Side chains at the interface between a minibinder and HPr

The target was HPr from Eubacteriales, the small phosphocarrier protein of the bacterial phosphotransferase system.

Target sequence: MKTVRISLNSIDKVKSFVNELVKFPDVDFDLVSGRYVIDAKSIMGIFSLDLSKPIDLNIHADANRMDEILSALTPYIIAE

Starting minibinder, 76 residues: SFDPKEIFKELEEFIDKLIDLEEGKEQLRLFVLNFKKNFSPKYQKEVKKIVEKILKRPREKMPEEIKELLRKIVNQ

This is the structural model for those sequences.
């Protein structure tokens, strides 16, 4: 599992982000904001979170797939 | 860019599903809490239209707590 910090602060980003995740149907993704953990492929789950702030994304994938997934998610990942 | 109608259709289906679910109350409460932060004024208007439509549907048993949450969206 790898955790990255992302920004989903517009409705356009939310839709495009989910469209990237569905390319990996066998991979589980969690969004974590404070004490809340939600399925990152759930549009309503995403909009339940405060999207004005950065959110943690947990990626449950094997190391051999991780680089492909991180490359696809680069537009949403923020540098710390 | 994407088609906003797809998101609003998903939101309508999701809200309809949550009305009857106990765990859905908390998720709906969070959606209401973060509504203004998460949506631009343009999209806020569209979500309000969806919620008004849901409130007008003939329903025998919508819990008052859920009605109050939905009204909070419309009245923001």
């Amino acid at each position: 599992m790898k955790t990255v910090r992302i920004s989903l602060n517009s409705i356009d980003k939310v839709k495009s982000f989910v469209n990237e995740l569905v390319k990996f149907p066998d991979v589980d993704f969690d969004l974590v904001s404070g004490r809340y953990v939600i399925d990152a492929k759930s549009i309503m789950g995403i909009f339940s979170l405060d999207l004005s702030k950065p959110i943690d994304l947990n990626i449950h994938a094997d190391a051999n797939r991780m680089d492909e997934i991180l490359s696809a998610l680069t537009p949403y990942i923020i540098a710390e | 860019s994407f088609d906003p109608k797809e998101i609003f259709k998903e939101l309508e289906e999701f809200i309809d599903k949550l009305i009857d679910l106990e765990e859905g109350k908390e998720q709906l409460r969070l959606f209401v809490l973060n509504f203004k932060k998460n949506f631009s004024p343009k999209y806020q208007k569209e979500v309000k239209k969806i919620v008004e439509k849901i409130l007008k549907r003939p329903r025998e048993k919508m819990p008052e707590e859920i009605k109050e949450l939905l009204r909070k969206i419309v009245n923001q």

The site on HPr combined nonpolar side chains, including Ile11, Met44 and Phe47, with the charged Lys15 and Asp50 and accessible backbone between Phe47 and Leu51. The binder met it mainly with its first two helices. All structures and outcomes here were computed, and none was measured. Each variant was made from and compared with the parent, meaning the best design so far, and substitutions always refer to the binder.

Computationally, the binder carrying p.Leu30Pro + p.Phe39Met bound less favorably than the parent. In the parent, Leu30 of helix 2 lay against target Tyr36 and Ser48, and loop residue Phe39 against target Ile11 and Phe47. The variant could not be placed reliably. Proline may have disrupted the helix, but the two effects were not separated.

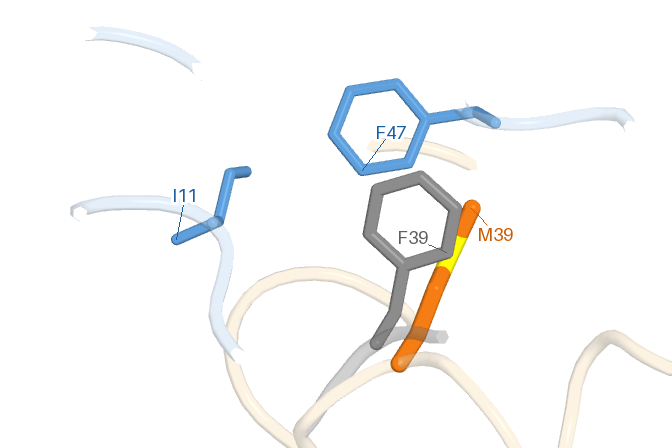
The p.Phe39Met substitution is overlaid on the parent's pose, with the old side chain gray, the new one orange, and target Ile11 and Phe47 blue. Here and below, any dashes link polar atoms that lie close in one sampled model; the discussion ignores those that don't recur across predictions.

The binder was altered by p.Phe14Trp + p.Gln27Phe, and its predicted grip loosened. Trp14 in helix 1 kept the old contact with target Met44. In helix 2, Gln27 had grazed target Met44, Gly45 and Ser48, whereas Phe27 rested on target Ile38. Binder Ile7 also gained contacts, so added nonpolar packing did not guarantee a better design.

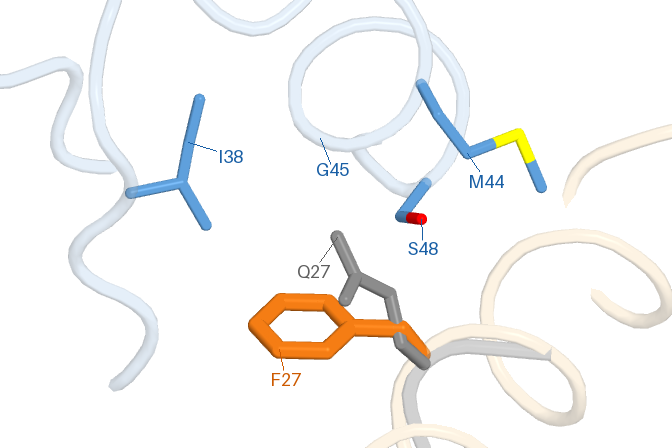
The p.Gln27Phe substitution is shown with target Ile38, Met44, Gly45 and Ser48.

Given p.Glu23Lys, the variant was expected to far surpass the parent in binding, and it became the new parent. Neither residue at this helix 2 position held a steady target contact. Elsewhere, binder Glu10 gained a hydrogen bond to target Ser42, and binder Glu6 and Ile7 settled against target Lys15 and Phe47, respectively. Binder Phe14 and Lys37 lost their packing against target Met44 and Asp50. The charge reversal may have acted indirectly, through longer-range electrostatics or the seating of the helices.

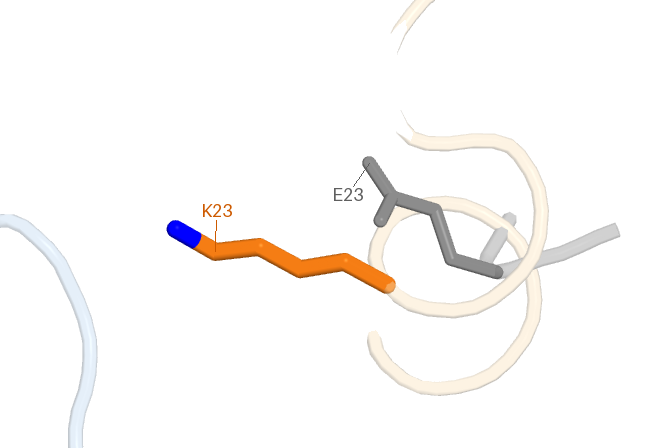
The p.Glu23Lys substitution is shown with no target residue near enough to draw.

Against the target, the p.Lys5Ser + p.Gln27Asp variant was predicted to perform far worse than the parent. Position 5 in helix 1 had no lasting contact either way. Gln27 had rested on target Gly45, while the shorter Asp27 only brushed target Ser48. Binder Glu10 lost its hydrogen bonds to target Ser42 and the Met44 backbone, a plausible cost that could not be assigned to either substitution.

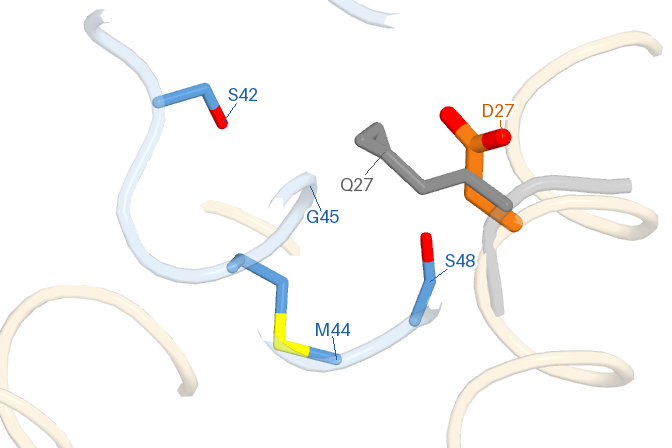
The p.Gln27Asp substitution is shown with target Ser42, Met44, Gly45 and Ser48.

Carrying p.Leu11Ile + p.Glu26Tyr + p.Phe39Lys, the binder formed a modelled interaction far weaker than the parent's. Leu11 in helix 1 had leaned on target Met44, Glu26 in helix 2 had skimmed target Tyr36, and Phe39 had covered target Ile11 and Phe47. No dependable arrangement emerged for the variant. A charged lysine facing that nonpolar pair was a likely liability, though it was not tested alone.

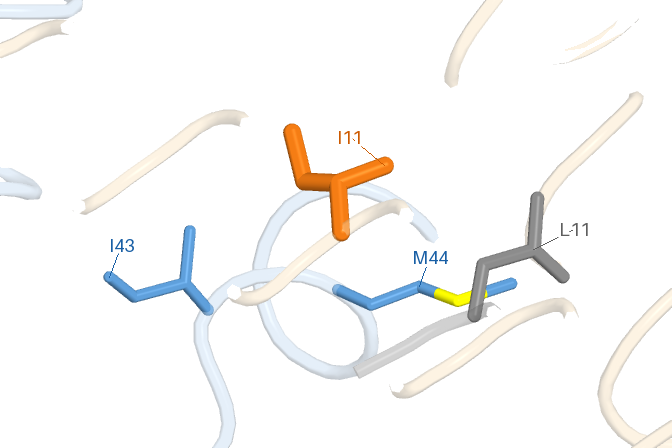
The p.Leu11Ile substitution is overlaid on the parent's pose beside target Ile43 and Met44.

Consider p.Leu18Glu + p.Gly24Ala + p.Gln27Asp, which improved predicted binding and was carried forward. Loop position 18 stayed out of steady contact, and the added methyl of Ala24 came just within reach of target Met44. Asp27 traded the packing against target Gly45 for light contact with Met44, Gly45 and Ser48, and binder Glu6 lost its salt bridge to target Lys15. Alanine may have steadied helix 2, but no single substitution earned the credit. Asp27 had now appeared in both a loss and a gain, so its companions mattered.

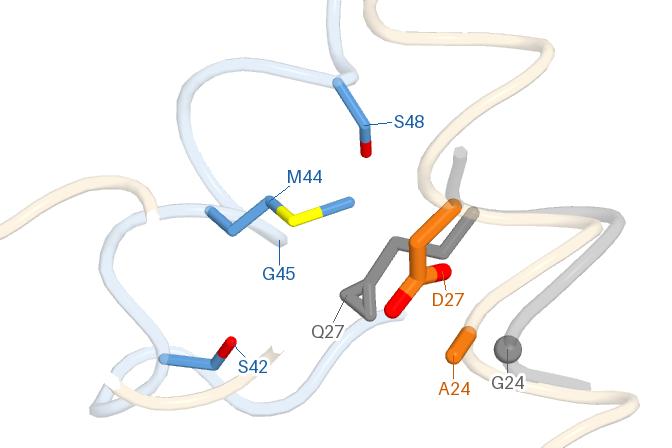
The p.Gly24Ala + p.Gln27Asp substitutions are shown with target Ser42, Met44, Gly45 and Ser48.

Computationally, the binder with p.Lys37His + p.Tyr43Ile bound less well than the parent. Lys37 in helix 2 had formed a salt bridge with target Asp50, which His37 replaced with a hydrogen bond and packing. Ile43 in helix 3 met target Ile11, as tyrosine had. Histidine is mostly neutral, so the lost charge pairing may have contributed.

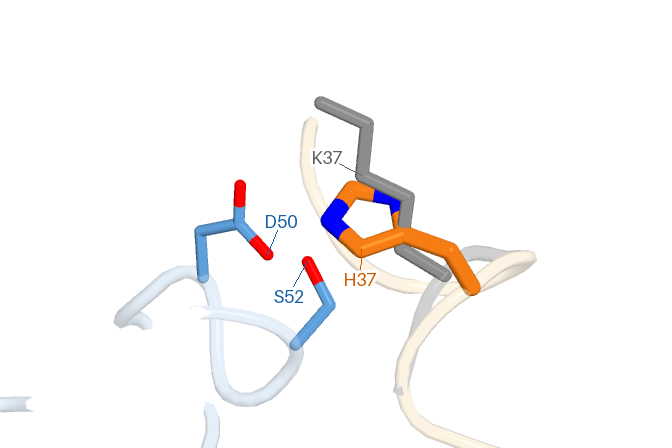
The p.Lys37His substitution is shown with target Asp50 and Ser52.

The binder was altered by p.Glu10Thr + p.Asn34Phe, which greatly loosened its computed hold. Thr10 in helix 1 lacked the longer glutamate's hydrogen bond to target Ser42. Phe34 in helix 2 lay along target Ser48, Leu49 and Asp50, but its ring could not reproduce asparagine's hydrogen bond to the Ser48 backbone. New contacts elsewhere apparently did not repay these polar losses.

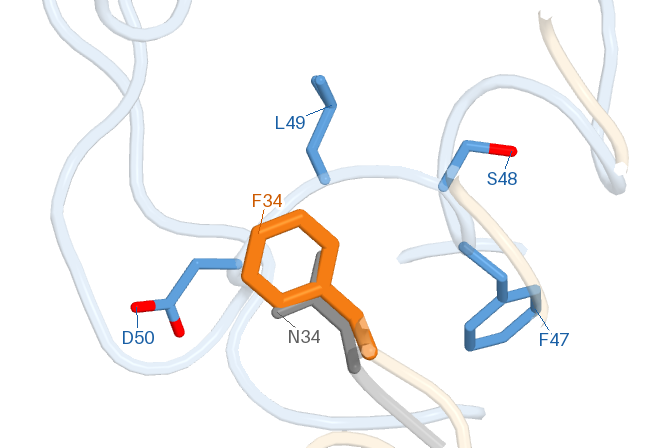
The p.Asn34Phe substitution is shown with target Phe47, Ser48, Leu49 and Asp50.

Given p.Glu6Gln + p.Leu30Ile, the variant was expected to fall far short of the parent. Position 6 in helix 1 still grazed target Ile43, and Ile30 still met target Tyr36 and Ser48. Binder Leu28 left target Met44, while binder Phe31 gained target Ser48. These modest shifts did not readily explain so large a drop.

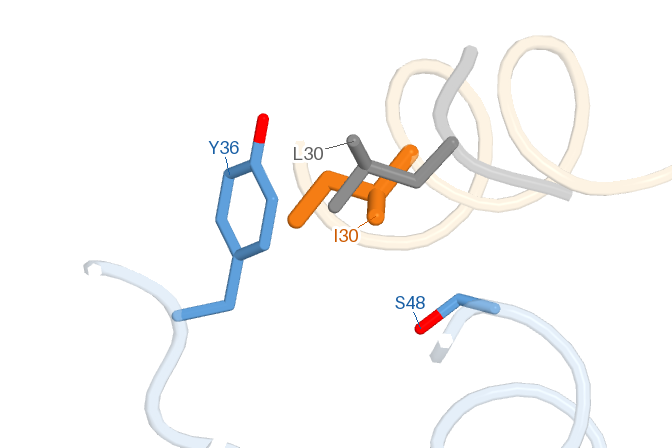
The p.Leu30Ile substitution is shown with target Tyr36 and Ser48.

Against the target, the p.Lys5Ser + p.Leu30Ile variant fared far worse than the parent in the predictions. Ser5 made no steady contact and Ile30 kept leucine's partners, but binder Asn34 stopped resting against target Leu49 and Asp50. Isoleucine branches close to the backbone and suits helices less well than leucine, so it may have disturbed helix 2. However, both substitutions had appeared in earlier losses, and neither was isolated.

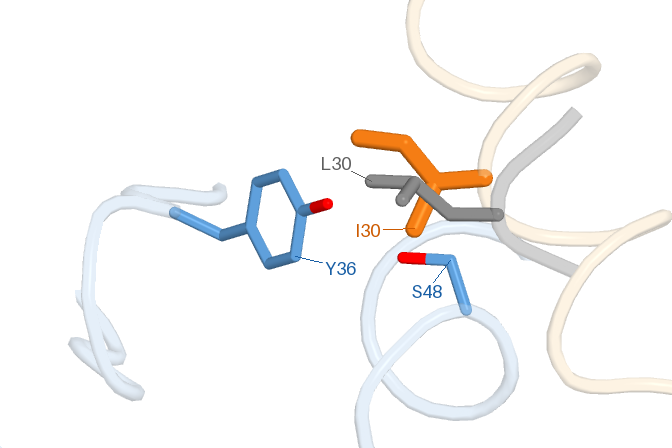
Target Tyr36 and Ser48 are drawn beside the p.Leu30Ile substitution.

Carrying p.Leu33Lys, the binder formed a predicted interaction that roughly matched the parent's, and the parent was retained. Leu33 in helix 2 had no regular target partner, and lysine only brushed target Tyr36. This peripheral position seemed to tolerate either chemistry.

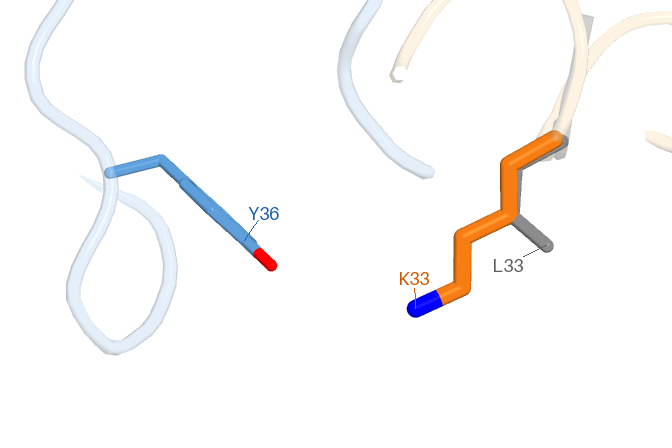
The p.Leu33Lys substitution is shown with target Tyr36.

Consider p.Asn38Leu, which sharply worsened predicted binding. Asn38, at the end of helix 2, had hydrogen bonded to the backbone of target Phe47, Leu49 and Leu51 while nestling against Leu51. With leucine, the binder could not be positioned with any certainty. Leucine is similar in size but has no amide to donate or accept hydrogen bonds, which suggested that those bonds anchored the interface.

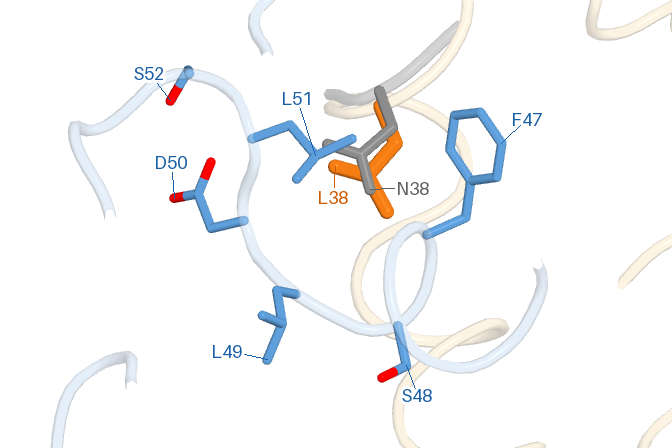
The p.Asn38Leu substitution is overlaid on the parent's pose beside target Phe47 through Ser52.

Computationally, the binder carrying p.Pro4Leu + p.Phe14Lys bound more favorably than the parent and replaced it. Neither helix 1 position contacted the target steadily, before or after. The backbone of binder Asp27 gained a hydrogen bond to target Ser48, and binder Phe2 left target Ile43. The contacts did not clearly explain the gain, which may have arisen within the binder's own fold.

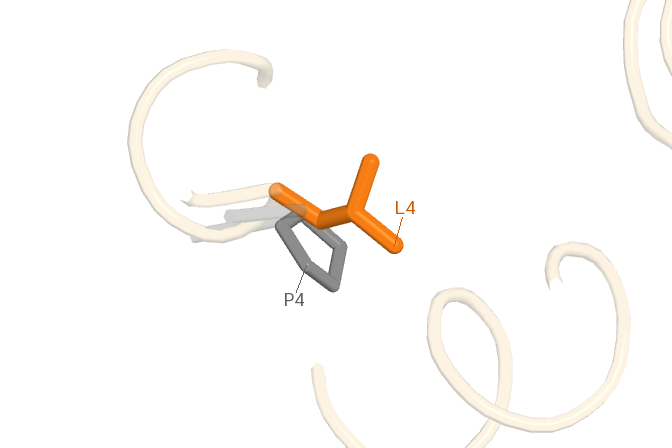
The p.Pro4Leu substitution is shown with no target residue near enough to draw.

The binder was altered by p.Phe2Leu + p.Asn38Leu, and its modelled grip became far looser. Phe2, in the opening loop, had lain against target Ile11 and Lys15, and Asn38 had held the target backbone. No reliable placement was found. Since p.Asn38Leu alone had done as much, this variant revealed little about position 2.

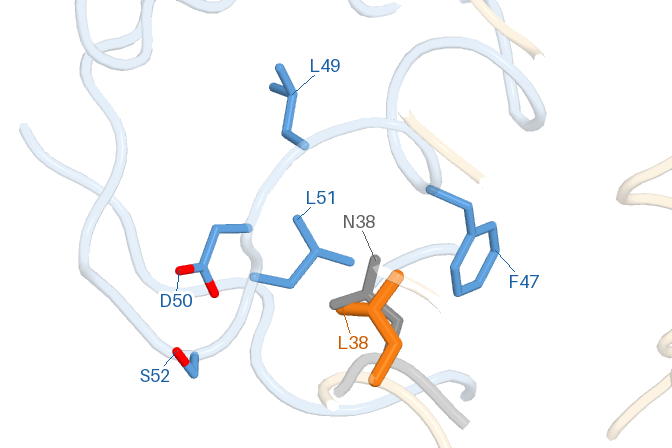
The p.Asn38Leu substitution is shown with target Phe47, Leu49, Asp50, Leu51 and Ser52.

Given p.Phe39Met, the variant was expected to bind far less well than the parent. Methionine kept the contact with target Phe47 but lost target Ile11. Tested alone, this substitution suggested that being nonpolar was not enough, because the broad, rigid ring spanned both residues and the flexible chain did not.

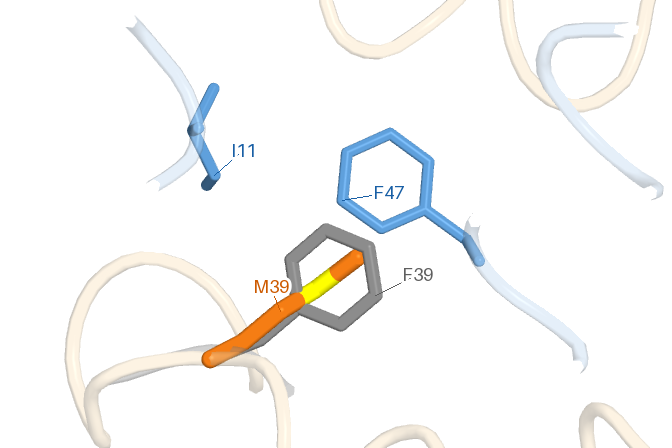
The p.Phe39Met substitution is shown with target Ile11 and Phe47.

Against the target, the p.Ile19Glu variant was predicted to perform about on par with the parent, which stayed in place. Neither side chain at this loop position engaged the target steadily. Binder Phe2 and Ile7 gained contact with target Ile43, to no evident benefit.

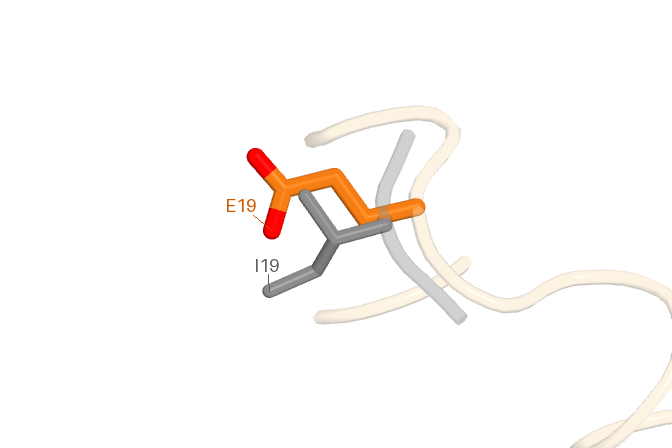
The p.Ile19Glu substitution is shown with no target residue near enough to draw.

Carrying p.Phe2Ala + p.Asp27Tyr + p.Phe31His, the binder formed a computed interaction much weaker than the parent's. Ala2 gave up target Ile11 and Lys15. Tyr27 exchanged the hydrogen bond to target Ser48 for one to the backbone of target Asp39, and lay across target Ile38, Met44 and Gly45. In helix 2, Phe31 had pressed against target Met44 and Phe47, whereas the more polar His31 hydrogen bonded to the Met44 backbone and met Phe47 and Ser48. Binder Ile7 and Phe39 also lost target Met44 and Ile11, respectively. Poorer nonpolar coverage probably outweighed the new polar contacts.

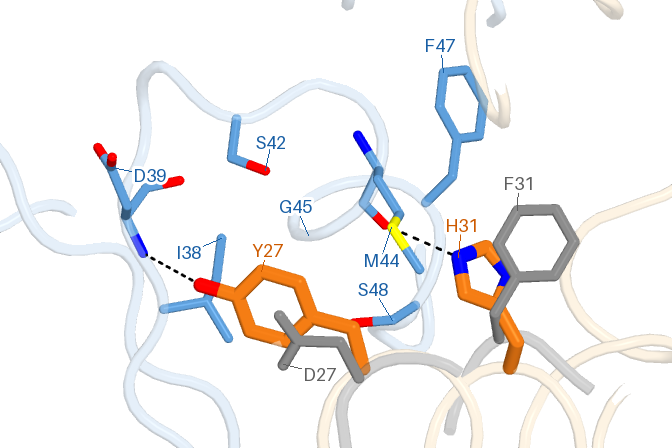
The p.Asp27Tyr + p.Phe31His substitutions are shown with target residues including Ile38, Asp39, Met44, Phe47 and Ser48.

The best design overall carried p.Pro4Leu + p.Phe14Lys + p.Leu18Glu + p.Glu23Lys + p.Gly24Ala + p.Gln27Asp. It was predicted to bind far better than the starting design, with a confidently modelled interface.

Final sequence: SFDLKEIFKELEEKIDKEIDLEKAKEDLRLFVLNFKKNFSPKYQKEVKKIVEKILKRPREKMPEEIKELLRKIVNQ

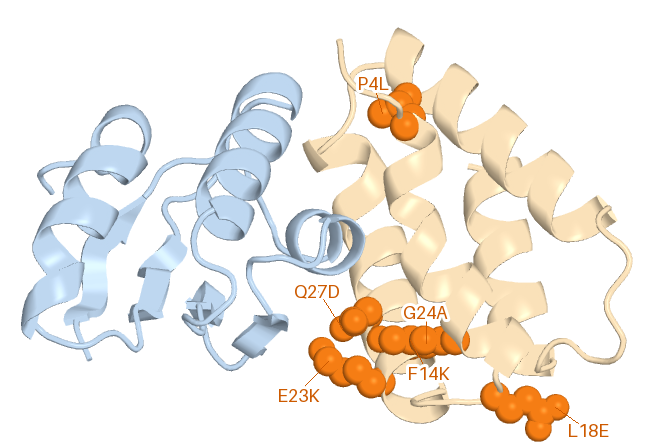
The final complex is shown with the target pale blue, the binder pale orange, and side chains that differ from the start as orange spheres.

For this target, the predictions most clearly favored asparagine at binder position 38, bonding to the target backbone, and phenylalanine at 39, spanning target Ile11 and Phe47. Around them, nonpolar binder residues Phe2, Ile7, Leu11, Leu28 and Phe31, together with Tyr43, covered the target's Ile11, Met44 and Phe47 surface. Combined substitutions gave less direct support for binder Leu30 against target Tyr36, hydrogen bonds from binder Glu10 and Asn34 to target Ser42 and Ser48, and a positive binder Lys37 opposite target Asp50.

The predictions disfavored leucine at binder position 38 and methionine at 39, along with combinations that placed proline or isoleucine at 30 or an aromatic ring at 27. They favored keeping the central contacts intact and varying residues at or beyond the rim of the interface, with lysine at binder position 23 the clearest single gain.